Student: The target is an alpha/beta hydrolase family protein from Actinomycetes, possibly a single domain of it: MEPGTVIITVPGLRGHVEEHWQTRLAAATPNVRPVPPLGRRNPSLDERVVDLHQAIESADGPVVIVAHSGGVITTIHWAARHAESVPGRIRGALLATPPDLAAELPAEYPTLATLAGLGWLPIPLKPLPFPSIVALSSNDTLGDPVRVRAMAAAWGSRIEEIGPVGHLNPASGYGDWPQAEPLITELCTMEVPR

The starting binder is a nanobody, numbered sequentially rather than by an antibody scheme: QVQLQESGGGLVMTGGSLRLSCAVSGRINDEYNMAWFRQAPGKEREFVSGMFIVLNFTYSADSVKDRFTISRDKTKNTVYLQMNSLKPEDTAVYYCAADKLGYNGNARSSESYDYWGQGTQVTVSS

Predicted complex (target, then binder):
Amino acid sequence: MEPGTVIITVPGLRGHVEEHWQTRLAAATPNVRPVPPLGRRNPSLDERVVDLHQAIESADGPVVIVAHSGGVITTIHWAARHAESVPGRIRGALLATPPDLAAELPAEYPTLATLAGLGWLPIPLKPLPFPSIVALSSNDTLGDPVRVRAMAAAWGSRIEEIGPVGHLNPASGYGDWPQAEPLITELCTMEVPR
Amino acid sequence: QVQLQESGGGLVMTGGSLRLSCAVSGRINDEYNMAWFRQAPGKEREFVSGMFIVLNFTYSADSVKDRFTISRDKTKNTVYLQMNSLKPEDTAVYYCAADKLGYNGNARSSESYDYWGQGTQVTVSS
């Protein structure tokens, strides 16, 4: 008897948003566990890493991480701090549309100086100790494709080209993203490295 | 197309220094990742040091990270490997490699690189 794979969703800087494809995935799919929200006003990296780590440690099975935007950056920082302490726990990660944090974000987001003061920068560029897929948008204003390809190469991620989907959020028309399902299924079937 | 030519190999004593050069045809731009690999007799090719041009970021294998430094001279279109505190186990053929970003793969894996130089021998004697 084998426990099922636990899917942990990691949201962007605003946390979980009801119309977001990650939120809808969590509502529609068994064994999906969102990282608990911290609210919208306190985007501390350390707190988000702690919440992700606790969710991973409490899971009753192998984990697939499904991260979007700032949630990708949370996952990368978590891995740099903790992945070696839980070897074999992460079966894989879907890293959807990471921001490159090279240029200022739109006004609804914190400044780069504020994000640096909150621990988000620099982004770790070390290999991940688990399989991963970076879903790359060709027209994401928050993540330049050339920079994102280099980040994926640094992490050892496979790139999945997902076309001109903007930032893959409700504002770009992605309240649903059904193409996530085959990618998550692929990650769920991977062997955990020993 | 990118063509790579290494130079600067040779014989050096333990504890010595050597600088390898990799001349690149055409200009290296932000779309390229550059790396040095090495292959000792009877061993597989292994990663030494790399550079993500677009990120302005360099990285090295743990075994050399405090002794070897990759760098680039944009005006000469050349990539360097500065090797200090050389040891006999650094004896190998050293290869310059390039990858145009957009391919799947780990930047520390030789399979991720499409362009290779012919190699230059480094021999470290005791």

Where do they meet?

Tutor: At a helical stretch of the target presenting Val146, Arg147, Arg149, Ala150, Met151, Ala153 and Ala154. Beside it are loop residues Leu125, Lys126, Pro127 and Gly156, and strand residues Arg158 and Ile159. Residues we name from 125 upward are the target's, and lower ones are the binder's. Every structure and binding effect here is computed, not measured. Each design is compared with the parent, the best design so far.

Student: Take F52I+N104D+N106Y. In CDR2, Phe52 covers Ala150, Ala153 and Ala154. In CDR3, Asn104 lies against Arg158 and hydrogen-bonds to the Ile159 backbone, while Asn106 grazes Ala153 and Gly156.

Tutor: Predicted affinity decreases sharply. No reliable pose emerges, so there are no new contacts to interpret.

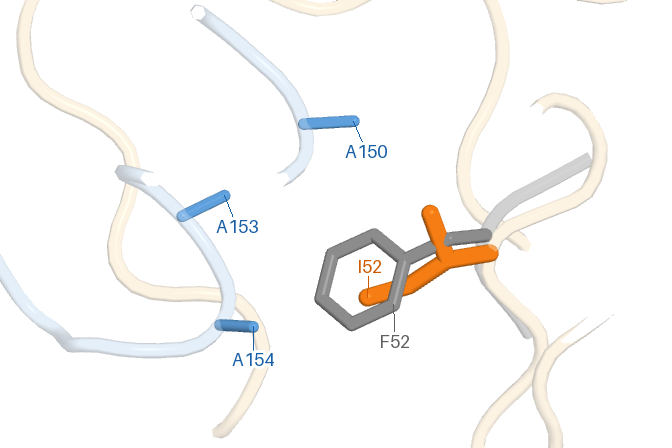
F52I by target Ala150, Ala153 and Ala154, with the old side chain gray, the new one orange and target residues blue. Dashes in these pictures mark polar contacts in a single prediction; a bond that most other predictions lack is treated as absent in the text.

Student: What about E31K+L55Y+F57T? Glu31 in CDR1 touches Val146. In CDR2, Leu55 nestles among Leu125, Arg147, Ala150 and Met151, and Phe57 rests on Leu125.

Tutor: It is far inferior by the score, and its placement is uncertain. Tyrosine may fit leucine's niche poorly, and threonine offers Leu125 less nonpolar surface.

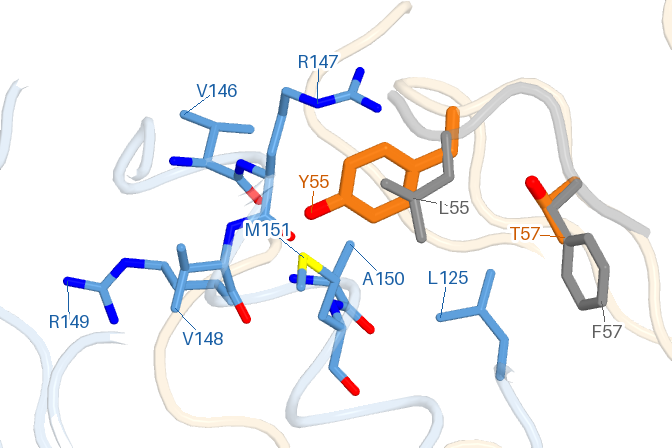
L55Y and F57T overlaid on the parent's pose, near target Leu125, Arg147 and Met151.

Student: F52M+V54M+L55I stays hydrophobic. Between the two contact residues we've met, Val54 touches Val146 and Arg147, and its backbone hydrogen-bonds to Arg147.

Tutor: This is predicted to be very damaging, with no dependable binding mode. Side-chain shape probably matters in CDR2 as well as hydrophobicity.

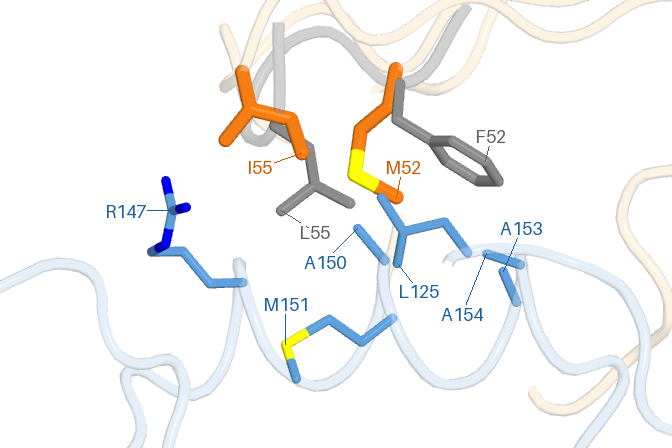
L55I and F52M overlaid on the parent's pose, near target Leu125, Ala150 and Ala154.

Student: And V54E+F57M+G102Y? It replaces Val54 by the helix, Phe57 on Leu125, and CDR3's Gly102, which brushes Arg149.

Tutor: Expect it to hurt greatly. The complex is unresolved. Glutamate could in principle pair with Arg147, but it would also put charge against nonpolar Val146.

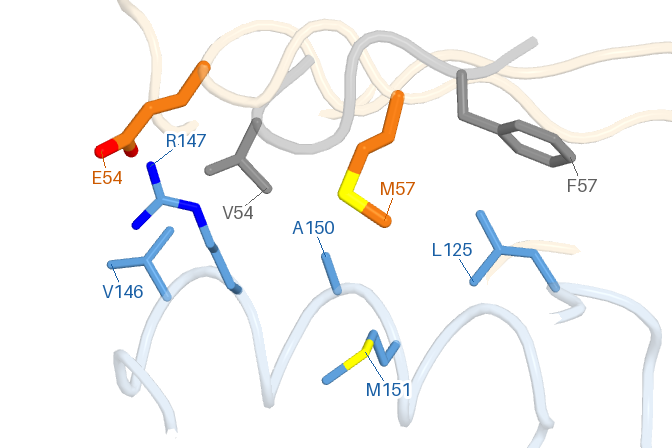
F57M and V54E near target Leu125, Val146 and Arg147.

Student: How does F52Y+L55A+G102F fare, changing the ring over the alanines, the nestled leucine and that same glycine?

Tutor: Predicted affinity falls steeply, and the pose is unreliable. Alanine removes most of Leu55's packing surface, though either aromatic substitution could also contribute.

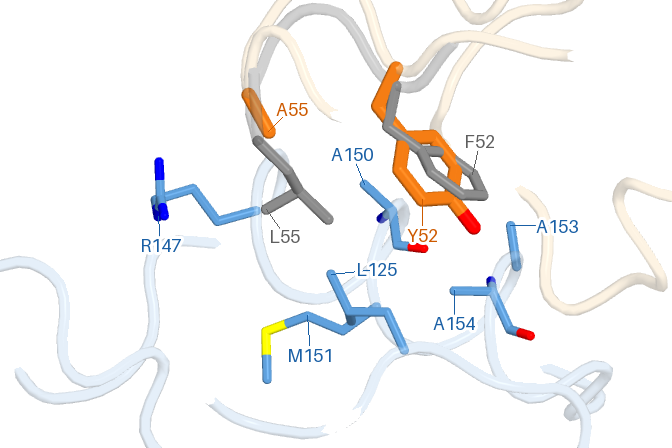
F52Y and L55A overlaid on the parent's pose, near target Leu125, Ala150 and Ala154.

Student: F52I+F57Y+N104D alters the contacts with the alanines, Leu125 and the strand. What happens?

Tutor: By the score it is much inferior. Ile52 keeps Ala150 and Ala154 but misses Ala153, and Tyr57 stays on Leu125. Asp104 still meets Arg158 but loses the hydrogen bond to Ile159, plausibly because aspartate lacks asparagine's side-chain donor.

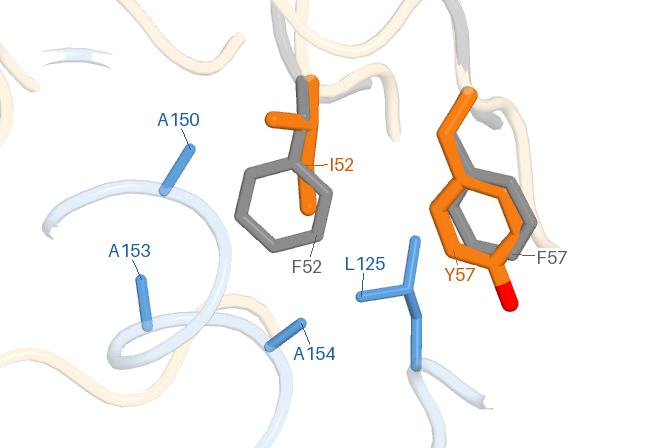
F52I and F57Y with target Leu125, Ala150, Ala153 and Ala154.

Student: F52Y+F57W+N106I enlarges the rings on the alanines and Leu125, and replaces the asparagine near Gly156.

Tutor: The combination is predicted to be highly damaging. Crowding in CDR2 is conceivable, but without a trustworthy pose that remains a guess.

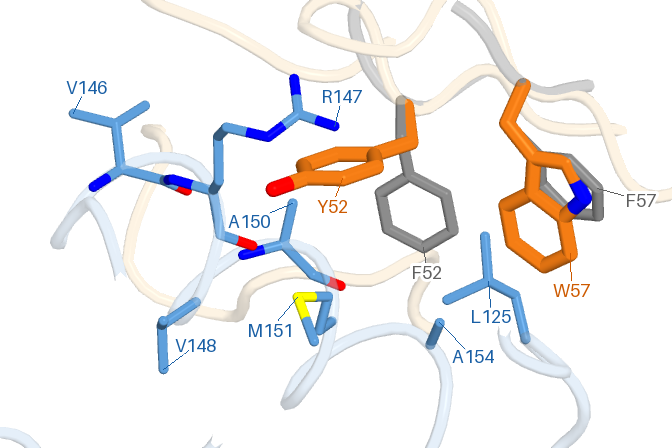
F57W and F52Y overlaid on the parent's pose, near target Leu125, Ala150 and Met151.

Student: What of F57Y+Y103R+N106Y? Phe57 rests on Leu125, Tyr103 in CDR3 has no stable contact, and Asn106 only skims Ala153 and Gly156.

Tutor: Predicted affinity increases, and all three substitutions enter the new parent. Tyr106 lies against Pro127 and Gly156, Tyr57 keeps Leu125, and Arg103 makes no lasting contact. Leu55 loses Met151. Aromatic rings pack well on proline and glycine, so Tyr106 is a plausible contributor, though its effect isn't isolated.

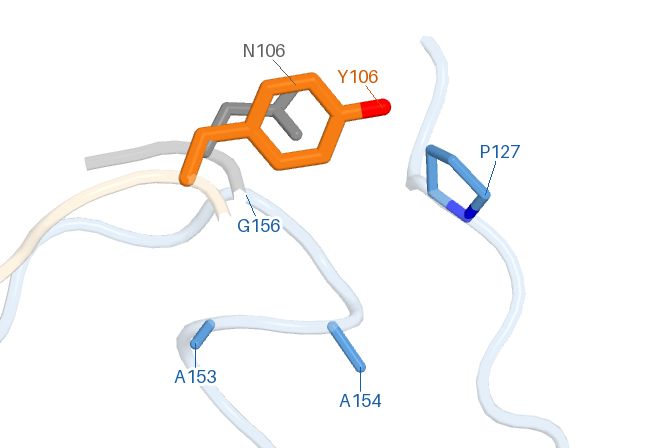
N106Y with target Pro127, Ala153, Ala154 and Gly156.

Student: From that parent, consider D30S+F52I+N104S. Asp30 in CDR1 grazes Val146, Phe52 covers the alanines, and Asn104 now rests against Ile159.

Tutor: This is expected to hurt. Neither serine holds a contact, and Ile52 reaches only Ala154. Leu55 regains Met151, but Leu101 in CDR3 leaves Arg149. The smaller side chains probably thin the interface.

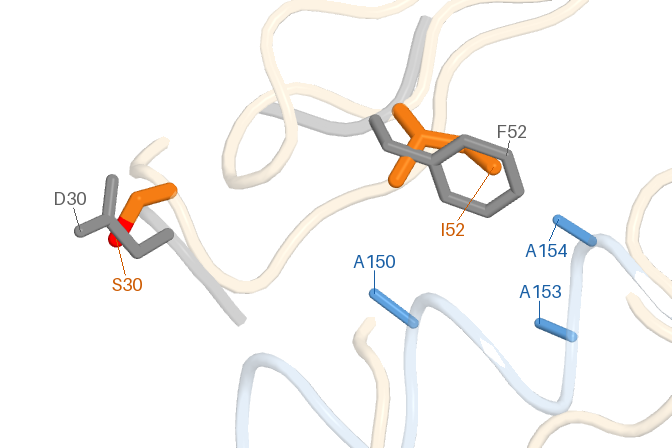
F52I and D30S, shown with target Ala150, Ala153 and Ala154.

Student: And F52I+Y57F+D99P? Besides the residues on the alanines and Leu125, it changes CDR3's Asp99, which has no regular target contact.

Tutor: Predicted affinity decreases greatly. The binder shifts, Ile52 retains only Ala154, and Leu101 loses Arg149 and Ala150, although Phe57 keeps Leu125. Pro99 makes no stable contact either, but its rigid backbone may reshape CDR3.

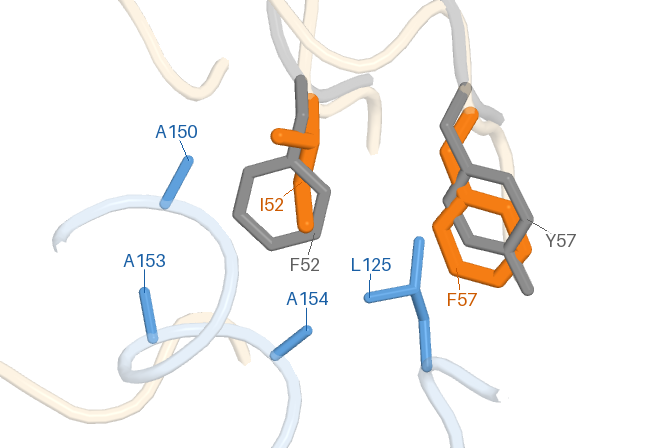
F52I and Y57F beside target Leu125, Ala150, Ala153 and Ala154.

Student: G105Y+Y106T+A107W is all in CDR3. Gly105 brushes Ala153, Tyr106 covers Pro127 and Gly156, and Ala107 touches Ala153 with a backbone-to-backbone hydrogen bond.

Tutor: It is far inferior by the score. Trp107 still touches Ala153 and bonds to its backbone, and Leu55 recovers Met151. However, Tyr105 and Thr106 find no steady partner, and binder Arg108 loses Pro127. Giving up that proline seems costly.

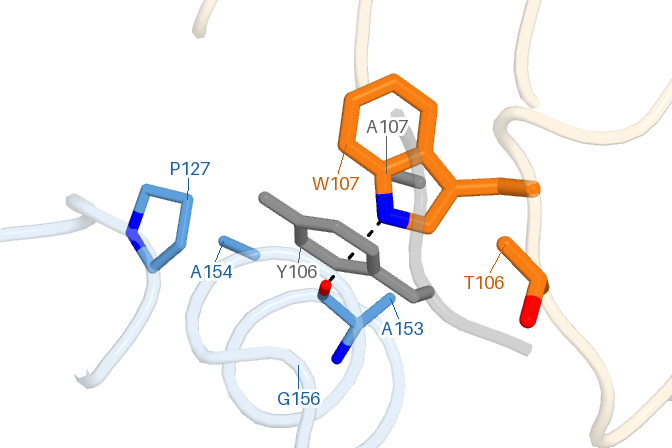
A107W and Y106T with target Pro127, Ala153 and Gly156.

Student: F52I+Y57F+Y106N changes the ring over the alanines and reverts the tyrosines on Leu125 and Pro127. How does it compare?

Tutor: It is predicted to be damaging. Ile52 holds Ala150 and Ala154, Phe57 holds Leu125, and Leu55 regains Met151. Asn106 reaches Gly156 but not Pro127, and Asn104 leaves Ile159. That again suggests the ring at 106 is useful.

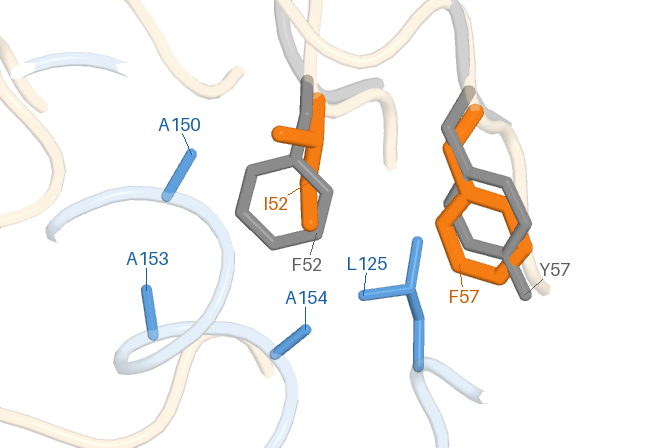
F52I and Y57F near target Leu125, Ala150 and Ala154.

Student: What about F52V+L55K+Y106I? Phe52 covers the alanines, Leu55 touches Leu125, Arg147 and Ala150, and Tyr106 lies on Pro127 and Gly156.

Tutor: Predicted affinity drops heavily, and no convincing complex forms. Lysine would bring positive charge to a largely nonpolar spot beside Arg147, while two rings disappear.

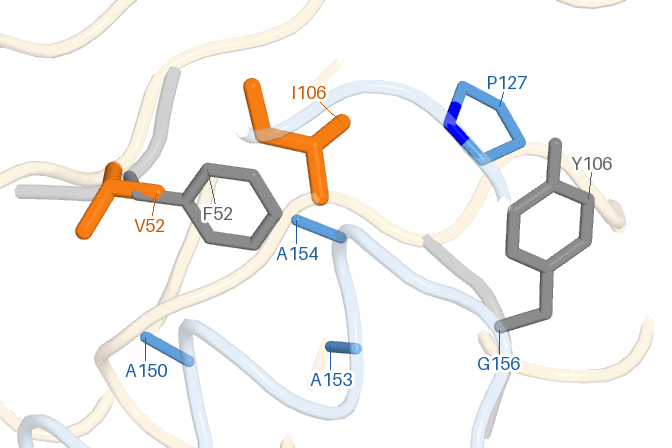
Y106I and F52V overlaid on the parent's pose, near target Pro127, Ala150 and Gly156.

Student: And F52E+V54L+Y57N, at CDR2's contacts with the alanines, Val146, Arg147 and Leu125?

Tutor: That is expected to hurt badly. The pose is undetermined, but alanine and leucine side chains offer glutamate and asparagine no polar partners, which could explain it.

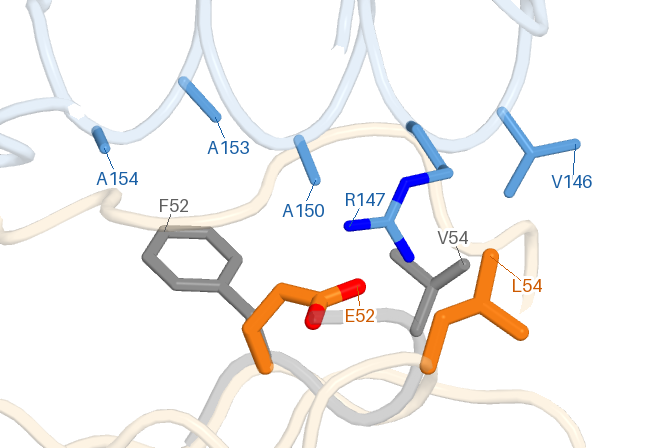
V54L and F52E overlaid on the parent's pose, near target Val146, Arg147 and Ala150.

Student: D30N+Y106F+A107P alters the light touch on Val146, the ring on Pro127 and the alanine bonded to Ala153.

Tutor: The score makes it inferior. Asn30 still grazes Val146. Pro107 touches Ala153 without the hydrogen bond, as expected for a residue lacking a backbone NH. Phe106 merely brushes Gly156, Leu101 loses Arg149 and Asn104 loses Ile159, although Leu55 regains Met151. Proline may displace the loop, so we can't simply blame the missing hydroxyl.

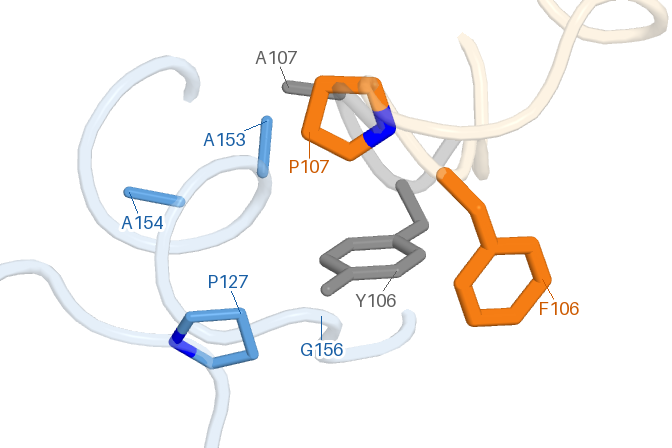
Y106F and A107P with target Pro127, Ala153 and Gly156.

Student: How about N33A+F52I+S112N? Asn33 in CDR1 skims Ala153, Phe52 covers the alanines, and Ser112 in CDR3 has no steady contact.

Tutor: This is predicted to be advantageous, and it becomes the parent. Ile52 sits on Ala150 and Ala154, while Ala33 and Asn112 hold no target contact. Leu55 trades Arg147 for Met151, and Leu101 leaves Arg149. These contacts don't explain the gain. F52I also appears in inferior designs, so its effect may depend on its companions, or they may supply the benefit.

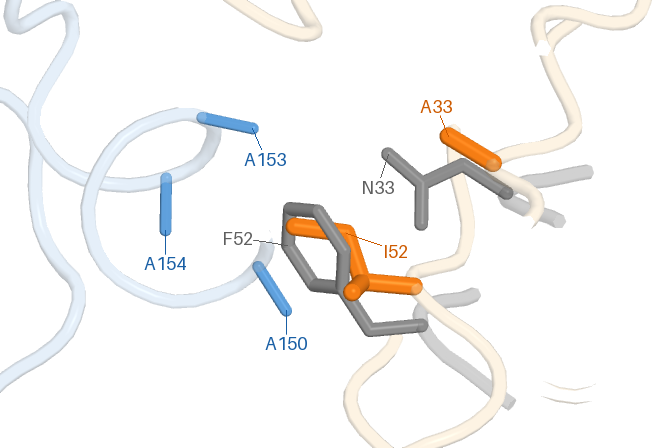
F52I and N33A, shown with target Ala150, Ala153 and Ala154.

Student: And L101I+G102N+Y106R? Leu101 touches Ala150, Gly102 brushes Arg149, and Tyr106 covers Pro127 and Gly156.

Tutor: Predicted affinity decreases substantially. Ile101 reaches both Arg149 and Ala150, but Asn102 has no stable contact and Arg106 keeps only Gly156. Losing the ring on Pro127 may matter, as may losing glycine's flexibility.

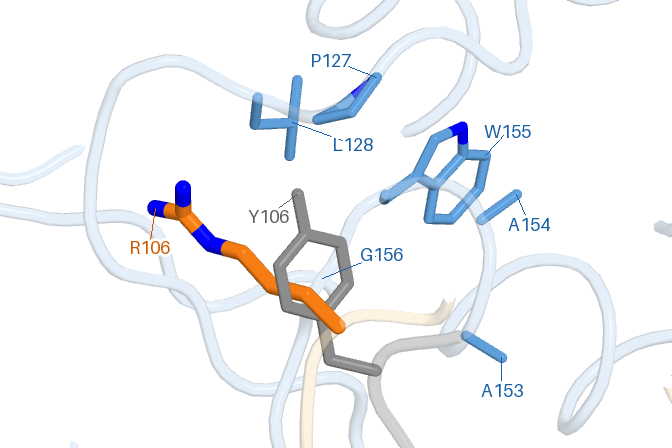
Y106R with target Pro127, Ala153, Ala154 and Gly156.

Student: Which design is best overall?

Tutor: The one carrying N33A+F52I+F57Y+Y103R+N106Y+S112N. It is far superior to the start by the score, with a confidently predicted interface: QVQLQESGGGLVMTGGSLRLSCAVSGRINDEYAMAWFRQAPGKEREFVSGMIIVLNYTYSADSVKDRFTISRDKTKNTVYLQMNSLKPEDTAVYYCAADKLGRNGYARSSENYDYWGQGTQVTVSS

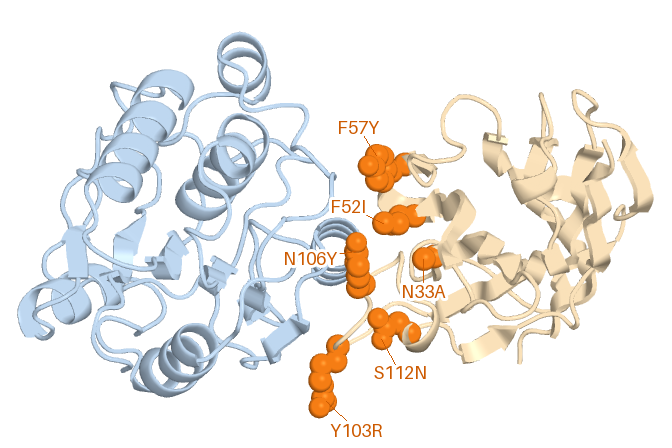
The final complex, with the target pale blue, the binder pale orange and side chains differing from the start as orange spheres.

Student: So what does this target want from a binder?

Tutor: The predictions favor close nonpolar packing on the helix and Leu125. In CDR2, that means isoleucine or phenylalanine at 52 over the alanines, Val54 against Val146 with its backbone bond to Arg147, Leu55 among Leu125, Ala150 and Met151, and tyrosine or phenylalanine at 57 on Leu125. Glu31 adds a contact with Val146.

In CDR3, they favor Leu101 on Ala150, Asn104 by the strand at Arg158, Tyr106 across Pro127 and Gly156, Ala107 with its backbone free to bond to Ala153, and Arg108 on Pro127.

They disfavor designs that replace Val54, Leu55, Gly102 or Tyr106, put charge on the nonpolar patch, shorten or acidify Asn104, or add proline at 99 or 107. Since substitutions always come in groups here, each single-position preference is an inference.